A phenylalanine on a β-strand lay at the centre of this site, flanked by threonines and prolines. The target was an Actinomycetes protein containing an Activator of Hsp90 ATPase homologue 1/2-like C-terminal domain, and the binder was a helical minibinder of 76 residues.

Target sequence: MTNAEQPHATHANGDYQKTIRVQAHPDKLFDALTTPSGLTAWWTDATGSGDTGGELRFSFDPPEPCVMHVDQATRPFSVQWTVTSCDFLPDWVDTHPTFTITPVGGDASELQFRHHGLTPELECIEQCTRGWDHFLESLRQYVEVGRGMPRGSSADKARRIRESS

Starting binder: MFSDEEDQENVNALIAIYKRYVQRLKAAKASGDTSGIIRAYKSFKEELKKAAKNEKGKVLKAYMLDYFKKAIKESQ

Folding the sequences together gives this model.
């Protein structure tokens, strides 16, 4: 717990969290988090609605989607989901991916990501930590230069091979 | 104790204020309550002024005022 030698202090306070600097306007980052086309570009195939009260459905290798209720999406500052169904990753059910976007001057933003409920005692924690580390960088690249590293991309496949062994 | 934690608490407080006042603005616009829009904006500015504690909070406050003004002007 007091392992100060770990460079990935992403689980301080129990939940996975990470703050990244993004060289893009807050609205552009918000769009990437609330539109199916944006979500597909950096994470995985997405359908549905990213607006408050909507439902997002994310496709991974298994045919059953991971389903999210959009608890709130308040442009440009805040997005929160509740995972309502995720058969291949049951540890995620009733957890809350939460994105906070703040301006840092110019056309730059700070993204604070916290996955409420994704904690060290979960069976999936190592896999999910590595996944979020990759896909949050994918999000940054998509928003900054128009090209992400979504599931199934060459960069994602290479990462999975390095981490699976 | 650490400034990063205080910064995040301040950001969260400012966002909570923004969410609350956007809801009040939407209600006032839906009812055609022009006085309510003016009161919401004035109260919003007052609450942001009191809540913004540091340089990061003051920058966020300025952006929130701009977004709120844009929301006032939206016709739908």
């Amino acid at each position: 717990m007091t392992n100060a030698e770990q460079p990935h202090a992403t689980h301080a306070n129990g939940d996975y969290q990470k703050t990244i600097r993004v060289q893009a306007h807050p609205d552009k980052l918000f769009d990437a988090l609330t539109t199916p086309s944006g979500l597909t570009a950096w994470w995985t195939d997405a359908t549905g609605s990213g607006d408050t009260g909507g439902e997002l459905r994310f496709s991974f290798d298994p045919p059953e989607p991971c389903v999210m209720h959009v608890d709130q999406a308040t442009r440009p500052f805040s997005v929160q989901w509740t995972v309502t169904s995720c058969d291949f990753l049951p540890d995620w059910v009733d957890t809350h991916p939460t994105f906070t976007i703040t301006p840092v001057g110019g056309d730059a933003s700070e993204l604070q990501f916290r996955h409420h409920g994704l904690t060290p005692e979960l069976e999936c924690i190592e896999q999910c930590t590595r996944g979020w580390d990759h896909f949050l960088e994918s999000l940054r690249q998509y928003v900054e230069v128009g090209r992400g590293m979504p599931r199934g991309s060459s960069a994602d496949k290479a990462r999975r091979i390095r981490e699976s062994s | 104790m650490f400034s990063d934690e205080e910064d995040q608490e301040n950001v969260n407080a400012l966002i909570a204020i923004y969410k609350r006042y956007v809801q009040r603005l939407k209600a006032a616009k839906a009812s055609g309550d022009t006085s309510g829009i003016i009161r919401a904006y004035k109260s919003f500015k007052e609450e942001l002024k009191k809540a913004a504690k540091n340089e990061k909070g003051k920058v966020l406050k300025a952006y929130m005022l701009d977004y709120f003004k844009k929301a006032i002007k939206e016709s739908q």

Nothing was measured in the lab: every structure and outcome here was computed.

That phenylalanine, the target's Phe77, met the binder's Ile15 and Tyr18 from helix 1 and Leu60, Met64 and Tyr67 from helix 3. Farther out, the binder's Lys56 formed a salt bridge with the target's Glu110. Each variant was made from, and compared with, the best design so far, called the parent sequence.

## Y18T

The binder's Tyr18, in helix 1, lay against the target's Thr74 and Phe77. Scored against the target, Y18T gave a large loss in predicted affinity and was dropped. No reliable binding pose emerged. Threonine is short and β-branched, and probably could not cover the surface that the ring had covered.

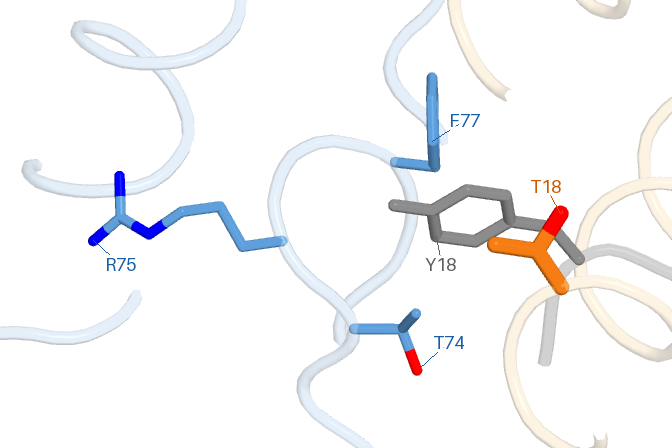
Y18T beside the target's Thr74, Arg75 and Phe77, with the old side chain gray, the new one orange and target residues blue. These views use one predicted model apiece and draw its polar contacts as dashes; the discussion ignores those that don't recur across predictions.

## Y63P + Y67V

In helix 3, Tyr63 rested on the target's Pro103, while Tyr67 hydrogen-bonded to the target's Asp27 and packed against it, Pro76 and Phe77. Predicted binding with Y63P + Y67V worsened sharply, and the parent sequence stayed. The binder could not be placed with confidence. Both rings were gone and proline tends to break a helix, so either mutation could have been responsible.

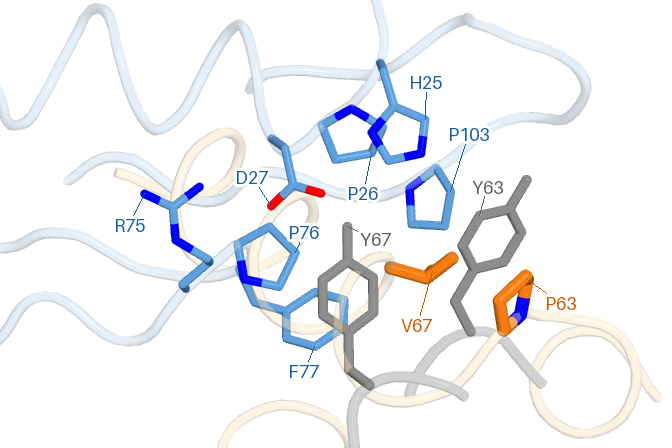
Y63P + Y67V laid onto the parent's pose, near the target's Asp27, Pro76, Phe77 and Pro103.

## M64F

Met64, in helix 3, leaned on the target's Phe77. When M64F went into the binder, predicted affinity fell, and the mutation was discarded. Phe64 still touched Phe77, but the binder's Leu60 lost its contacts with the target's Phe77 and Thr102. The rigid ring may have crowded a spot that flexible methionine could fit.

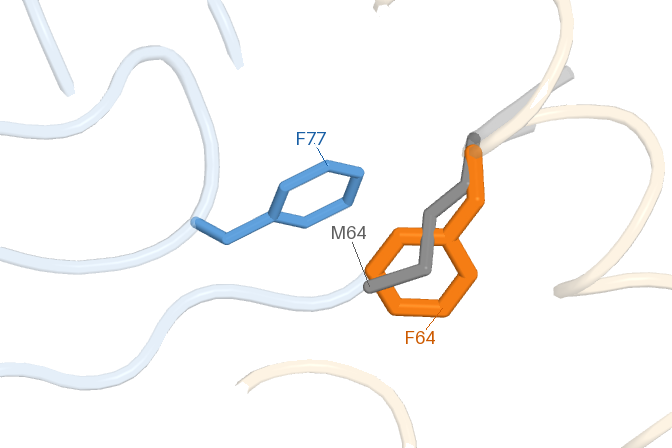
M64F next to the target's Phe77.

## K61A + M64A

Met64, on the target's Phe77, was changed again, together with Lys61, which had no stable target contact. The variant's predicted engagement with the target strengthened, and it became the parent sequence.

Ala64 still reached Phe77, while Ala61 stayed clear of the target. The binder's Tyr18 gained a hydrogen bond to the backbone of the target's Arg75, Lys56 met the target's Thr102, and Tyr63 met its Pro26, although Leu60 let go of Thr102. A smaller residue at 64 plausibly let the helices settle closer, but K61A was never tested separately.

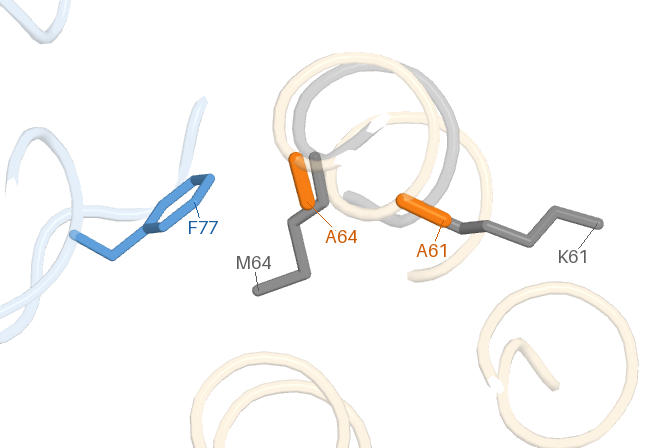
K61A + M64A, with the target's Phe77.

## Y18F

Tyr18 now combined its packing on the target's Thr74 and Phe77 with that hydrogen bond to Arg75. Y18F brought a gain in predicted affinity and was carried forward.

Without the hydroxyl the bond disappeared, but Phe18 added the target's Pro76 to its packing. The binder's Leu60 regained the target's Thr102 as Lys56 lost it, and hydrogen bonds from the binder's Gln8 and Lys19 to the target's Gln112 and Ser78, respectively, vanished. Read alongside Y18T, this suggested that the ring was what mattered. A partly buried hydroxyl can cost more in lost hydration than its bond repays.

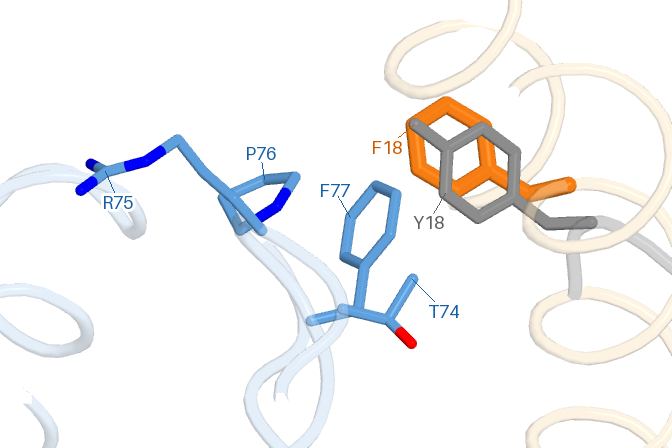
Y18F among the target's Thr74, Arg75, Pro76 and Phe77.

## Q8M + A71L

Gln8, in helix 1, only grazed the target's Thr100 and Gln112, and Ala71, in helix 3, had no lasting target contact. Modelled binding with Q8M + A71L improved, making this the new parent sequence.

Met8 packed against both Thr100 and Gln112, while the binder's Leu60 again slipped off the target's Thr102. Methionine's flexible, nonpolar chain suits the carbon-rich parts of such polar residues. Leu71 remained off the interface, though it could have contributed through the binder's fold.

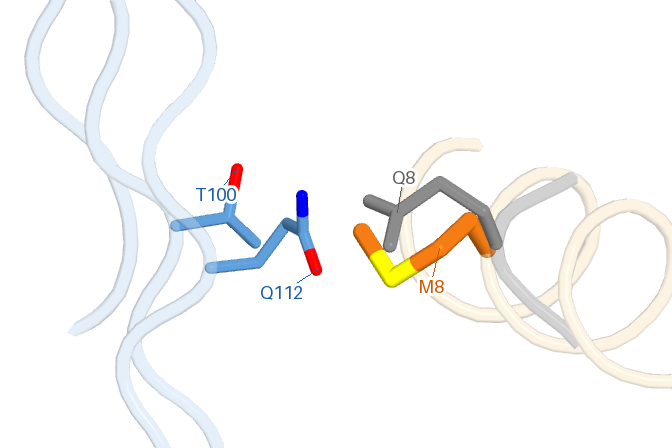
Q8M facing the target's Thr100 and Gln112.

## V59I + A64R

In helix 3, Val59 sat on the target's Pro103 and Ala64 on its Phe77. With V59I + A64R in the binder, predicted affinity fell steeply, and the pair was rejected. There was no dependable pose to inspect. Arginine was the likelier culprit, since a long, charged side chain should fit poorly where phenylalanine had already fared badly, but V59I could not be cleared.

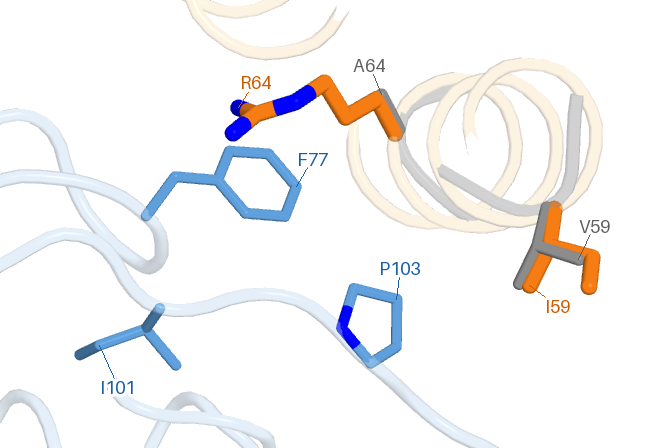
V59I + A64R laid onto the parent's pose, by the target's Phe77, Ile101 and Pro103.

## E5Y + V11Q

In helix 1, Glu5 brushed the target's Asn13 and Val11 packed against its Thr102. This variant's engagement with the target was predicted to fade, so it was set aside. Tyr5 found no steady partner. Gln11 kept Thr102 and hydrogen-bonded to the target's Gln112, but the binder's Met8 lost the target's Thr100. The new bond may have been a poor trade for nonpolar packing.

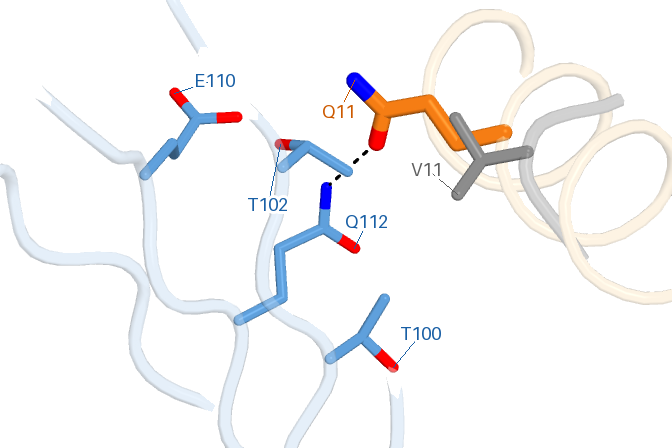
V11Q near the target's Thr100, Thr102, Glu110 and Gln112.

## L65I

Leu65, in helix 3, had no regular contact with the target. L65I produced essentially no change in predicted affinity and was not kept. Ile65 was equally uninvolved, as one might expect for an exchange of similar side chains outside the interface.

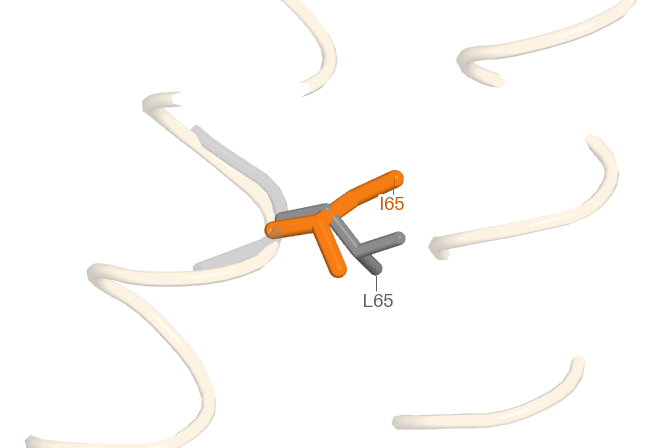
L65I, with no target residue close enough to draw.

## K19H + K53V

Lys19, in helix 1, lay against the target's Thr74, whereas Lys53, in a binder loop, had no stable target contact. Predicted binding with K19H + K53V held, and the parent sequence was retained. His19 kept the packing and hydrogen-bonded to the target's Gln72 and Thr74, while Val53 made no steady contact. Such bonds may gain little when they merely replace bonds to water.

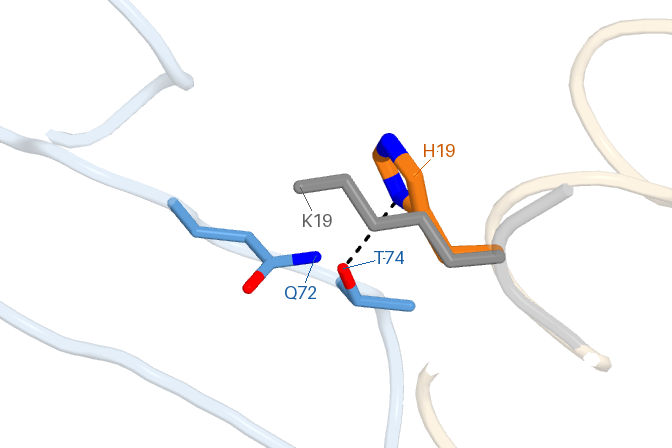
K19H beside the target's Gln72 and Thr74.

## I15L + F18L

In helix 1, Ile15 touched the target's Phe77 and Ser78, and Phe18 covered its Thr74, Pro76 and Phe77. When both became leucine, predicted affinity dropped a long way, and the variant was abandoned. No trustworthy pose remained. Greasiness alone was apparently insufficient: leucine lacks the flat face of a ring and branches differently from isoleucine, and either difference could have mattered.

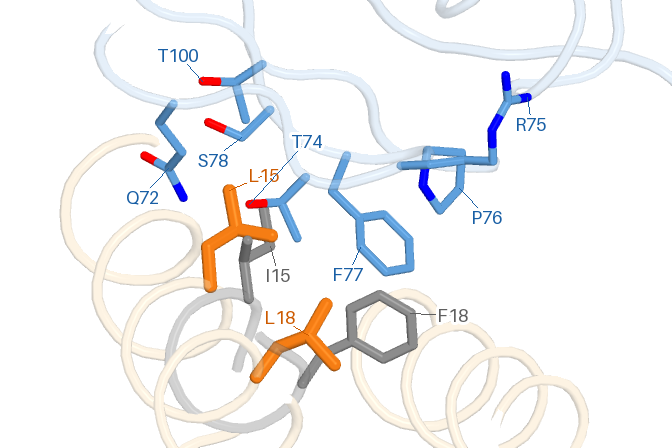
I15L + F18L near the target's Thr74, Pro76, Phe77 and Ser78.

## I15E + L60M

Ile15, on the target's Phe77 and Ser78, was next mutated with Leu60, which packed on the target's Phe77 and Pro103. Predicted engagement weakened greatly, leaving the parent sequence in place.

Glu15 still touched Phe77 and hydrogen-bonded to Ser78, and Met60 kept leucine's partners. The binder's Val59 picked up the target's Val104, but Tyr67 lost both its hydrogen bond and its packing with the target's Asp27. Burying a carboxylate against an aromatic ring was probably costly, though L60M may have shared the blame.

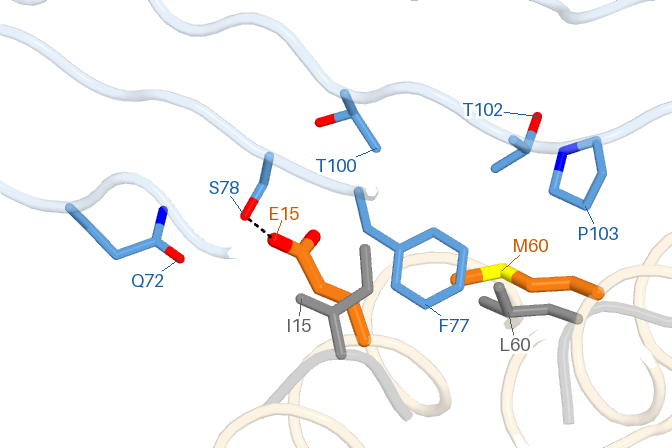
I15E + L60M around the target's Phe77, Ser78 and Pro103.

## K19H + A28L

Lys19, on the target's Thr74, was changed along with Ala28, a helix 1 residue with no lasting target contact. The pair made no real difference to predicted affinity and was not adopted. His19 packed on Thr74 and hydrogen-bonded to it, this time without the bond to the target's Gln72. Leu28 stayed out of the interface.

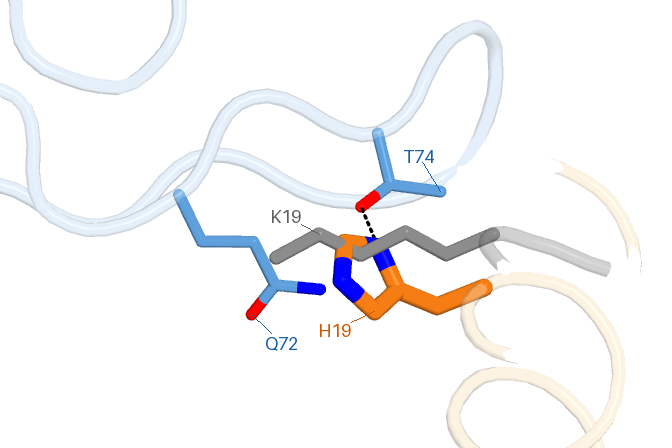
K19H with the target's Gln72 and Thr74.

## K19H + S43D

Here the mutation of Lys19, on the target's Thr74, came with one at Ser43, which sat in helix 2 without a steady target partner. Modelled binding stayed level, and the parent sequence stood. His19 again packed and hydrogen-bonded at Thr74, and Asp43 found no partner. The repeated result suggested that lysine and histidine served about equally well at 19.

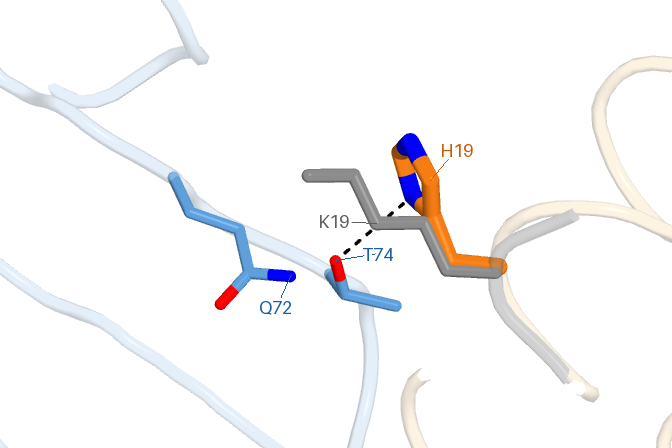
K19H close to the target's Gln72 and Thr74.

## Y63I + Y67I

The binder's Tyr63 now spanned the target's Pro26, Phe77 and Pro103. Tyr67 hydrogen-bonded to the target's Asp27 and lay against it, Arg75 and Pro76. With isoleucine at both positions, predicted affinity fell heavily, and the variant was discarded. Its pose was too uncertain to interpret.

This time no proline had been introduced, which pointed to the loss of the tyrosines themselves. Aromatic rings stack well on prolines, and isoleucine cannot hydrogen-bond to an aspartate through its side chain. Which tyrosine mattered more remained unresolved.

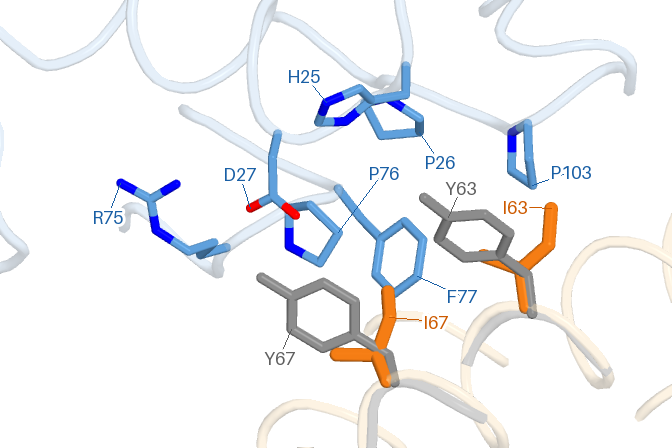
Y63I + Y67I laid onto the parent's pose, near the target's Pro26, Asp27, Pro76, Phe77 and Pro103.

## K42Y + I72V

Neither the binder's Lys42, in helix 2, nor its Ile72, in helix 3, touched the target consistently. Predicted engagement remained steady, and the mutations were not carried forward. Tyr42 and Val72 also lay outside the interface, presumably leaving the binding face undisturbed.

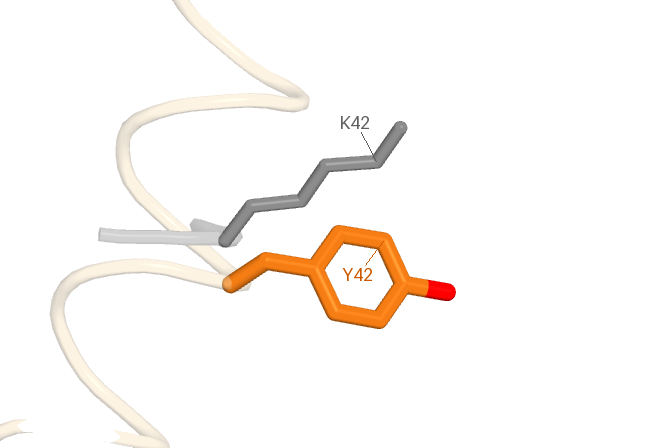
K42Y, with no target residue near enough to show.

## M8T + V11H

In helix 1, Met8 rested on the target's Thr100 and Gln112, and Val11 on its Thr102. M8T + V11H gave a large loss in predicted affinity and was rejected. Thr8 no longer held any steady contact. His11 packed on Thr100 and Thr102 and hydrogen-bonded to the latter, but the binder's pose shifted. Shortening one side chain while enlarging its neighbour probably spoiled the fit against these strands.

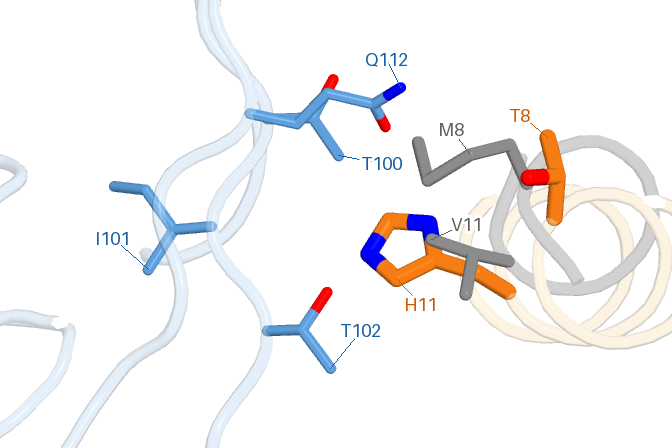
M8T + V11H opposite the target's Thr100, Ile101, Thr102 and Gln112.

## The resulting design

The best design overall carried Q8M + Y18F + K61A + M64A + A71L. It was predicted to bind far better than the starting binder, with a confidently modelled interface.

Final binder: MFSDEEDMENVNALIAIFKRYVQRLKAAKASGDTSGIIRAYKSFKEELKKAAKNEKGKVLAAYALDYFKKLIKESQ

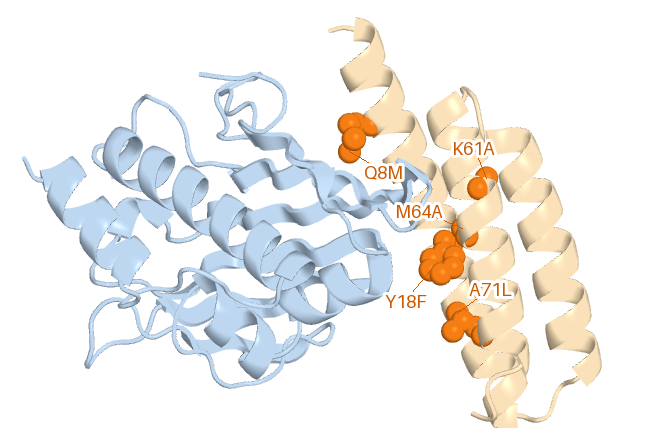
The whole final complex, with the target pale blue, the binder pale orange and side chains that differ from the start as orange spheres.

## What this target wants

The predictions favored a close-fitting nonpolar collar around the target's Phe77, made of the binder's Ile15, Phe18, Leu60, Tyr63 and Ala64. The clearest preference was for a ring at 18, with phenylalanine ahead of tyrosine. Position 64 appeared to need a small side chain.

Beyond that collar, the predictions favored keeping the binder's Tyr63 against the target's Pro26 and Pro103, and Tyr67 on Pro76 and bonded to Asp27. The binder's Met8, Val11 and Val59 supplied nonpolar cover for the target's Thr100, Thr102 and Pro103, respectively, and Lys56 kept its salt bridge to the target's Glu110 throughout the accepted designs. Position 19 took lysine or histidine.

The changes to avoid were removing the interface rings, putting bulk or charge beside Phe77, and placing larger polar residues at 11, although much of that evidence came from paired mutations. No variant in which the mutated residue itself gained a hydrogen bond was predicted to bind better, so nonpolar fit seemed to count for most at this site.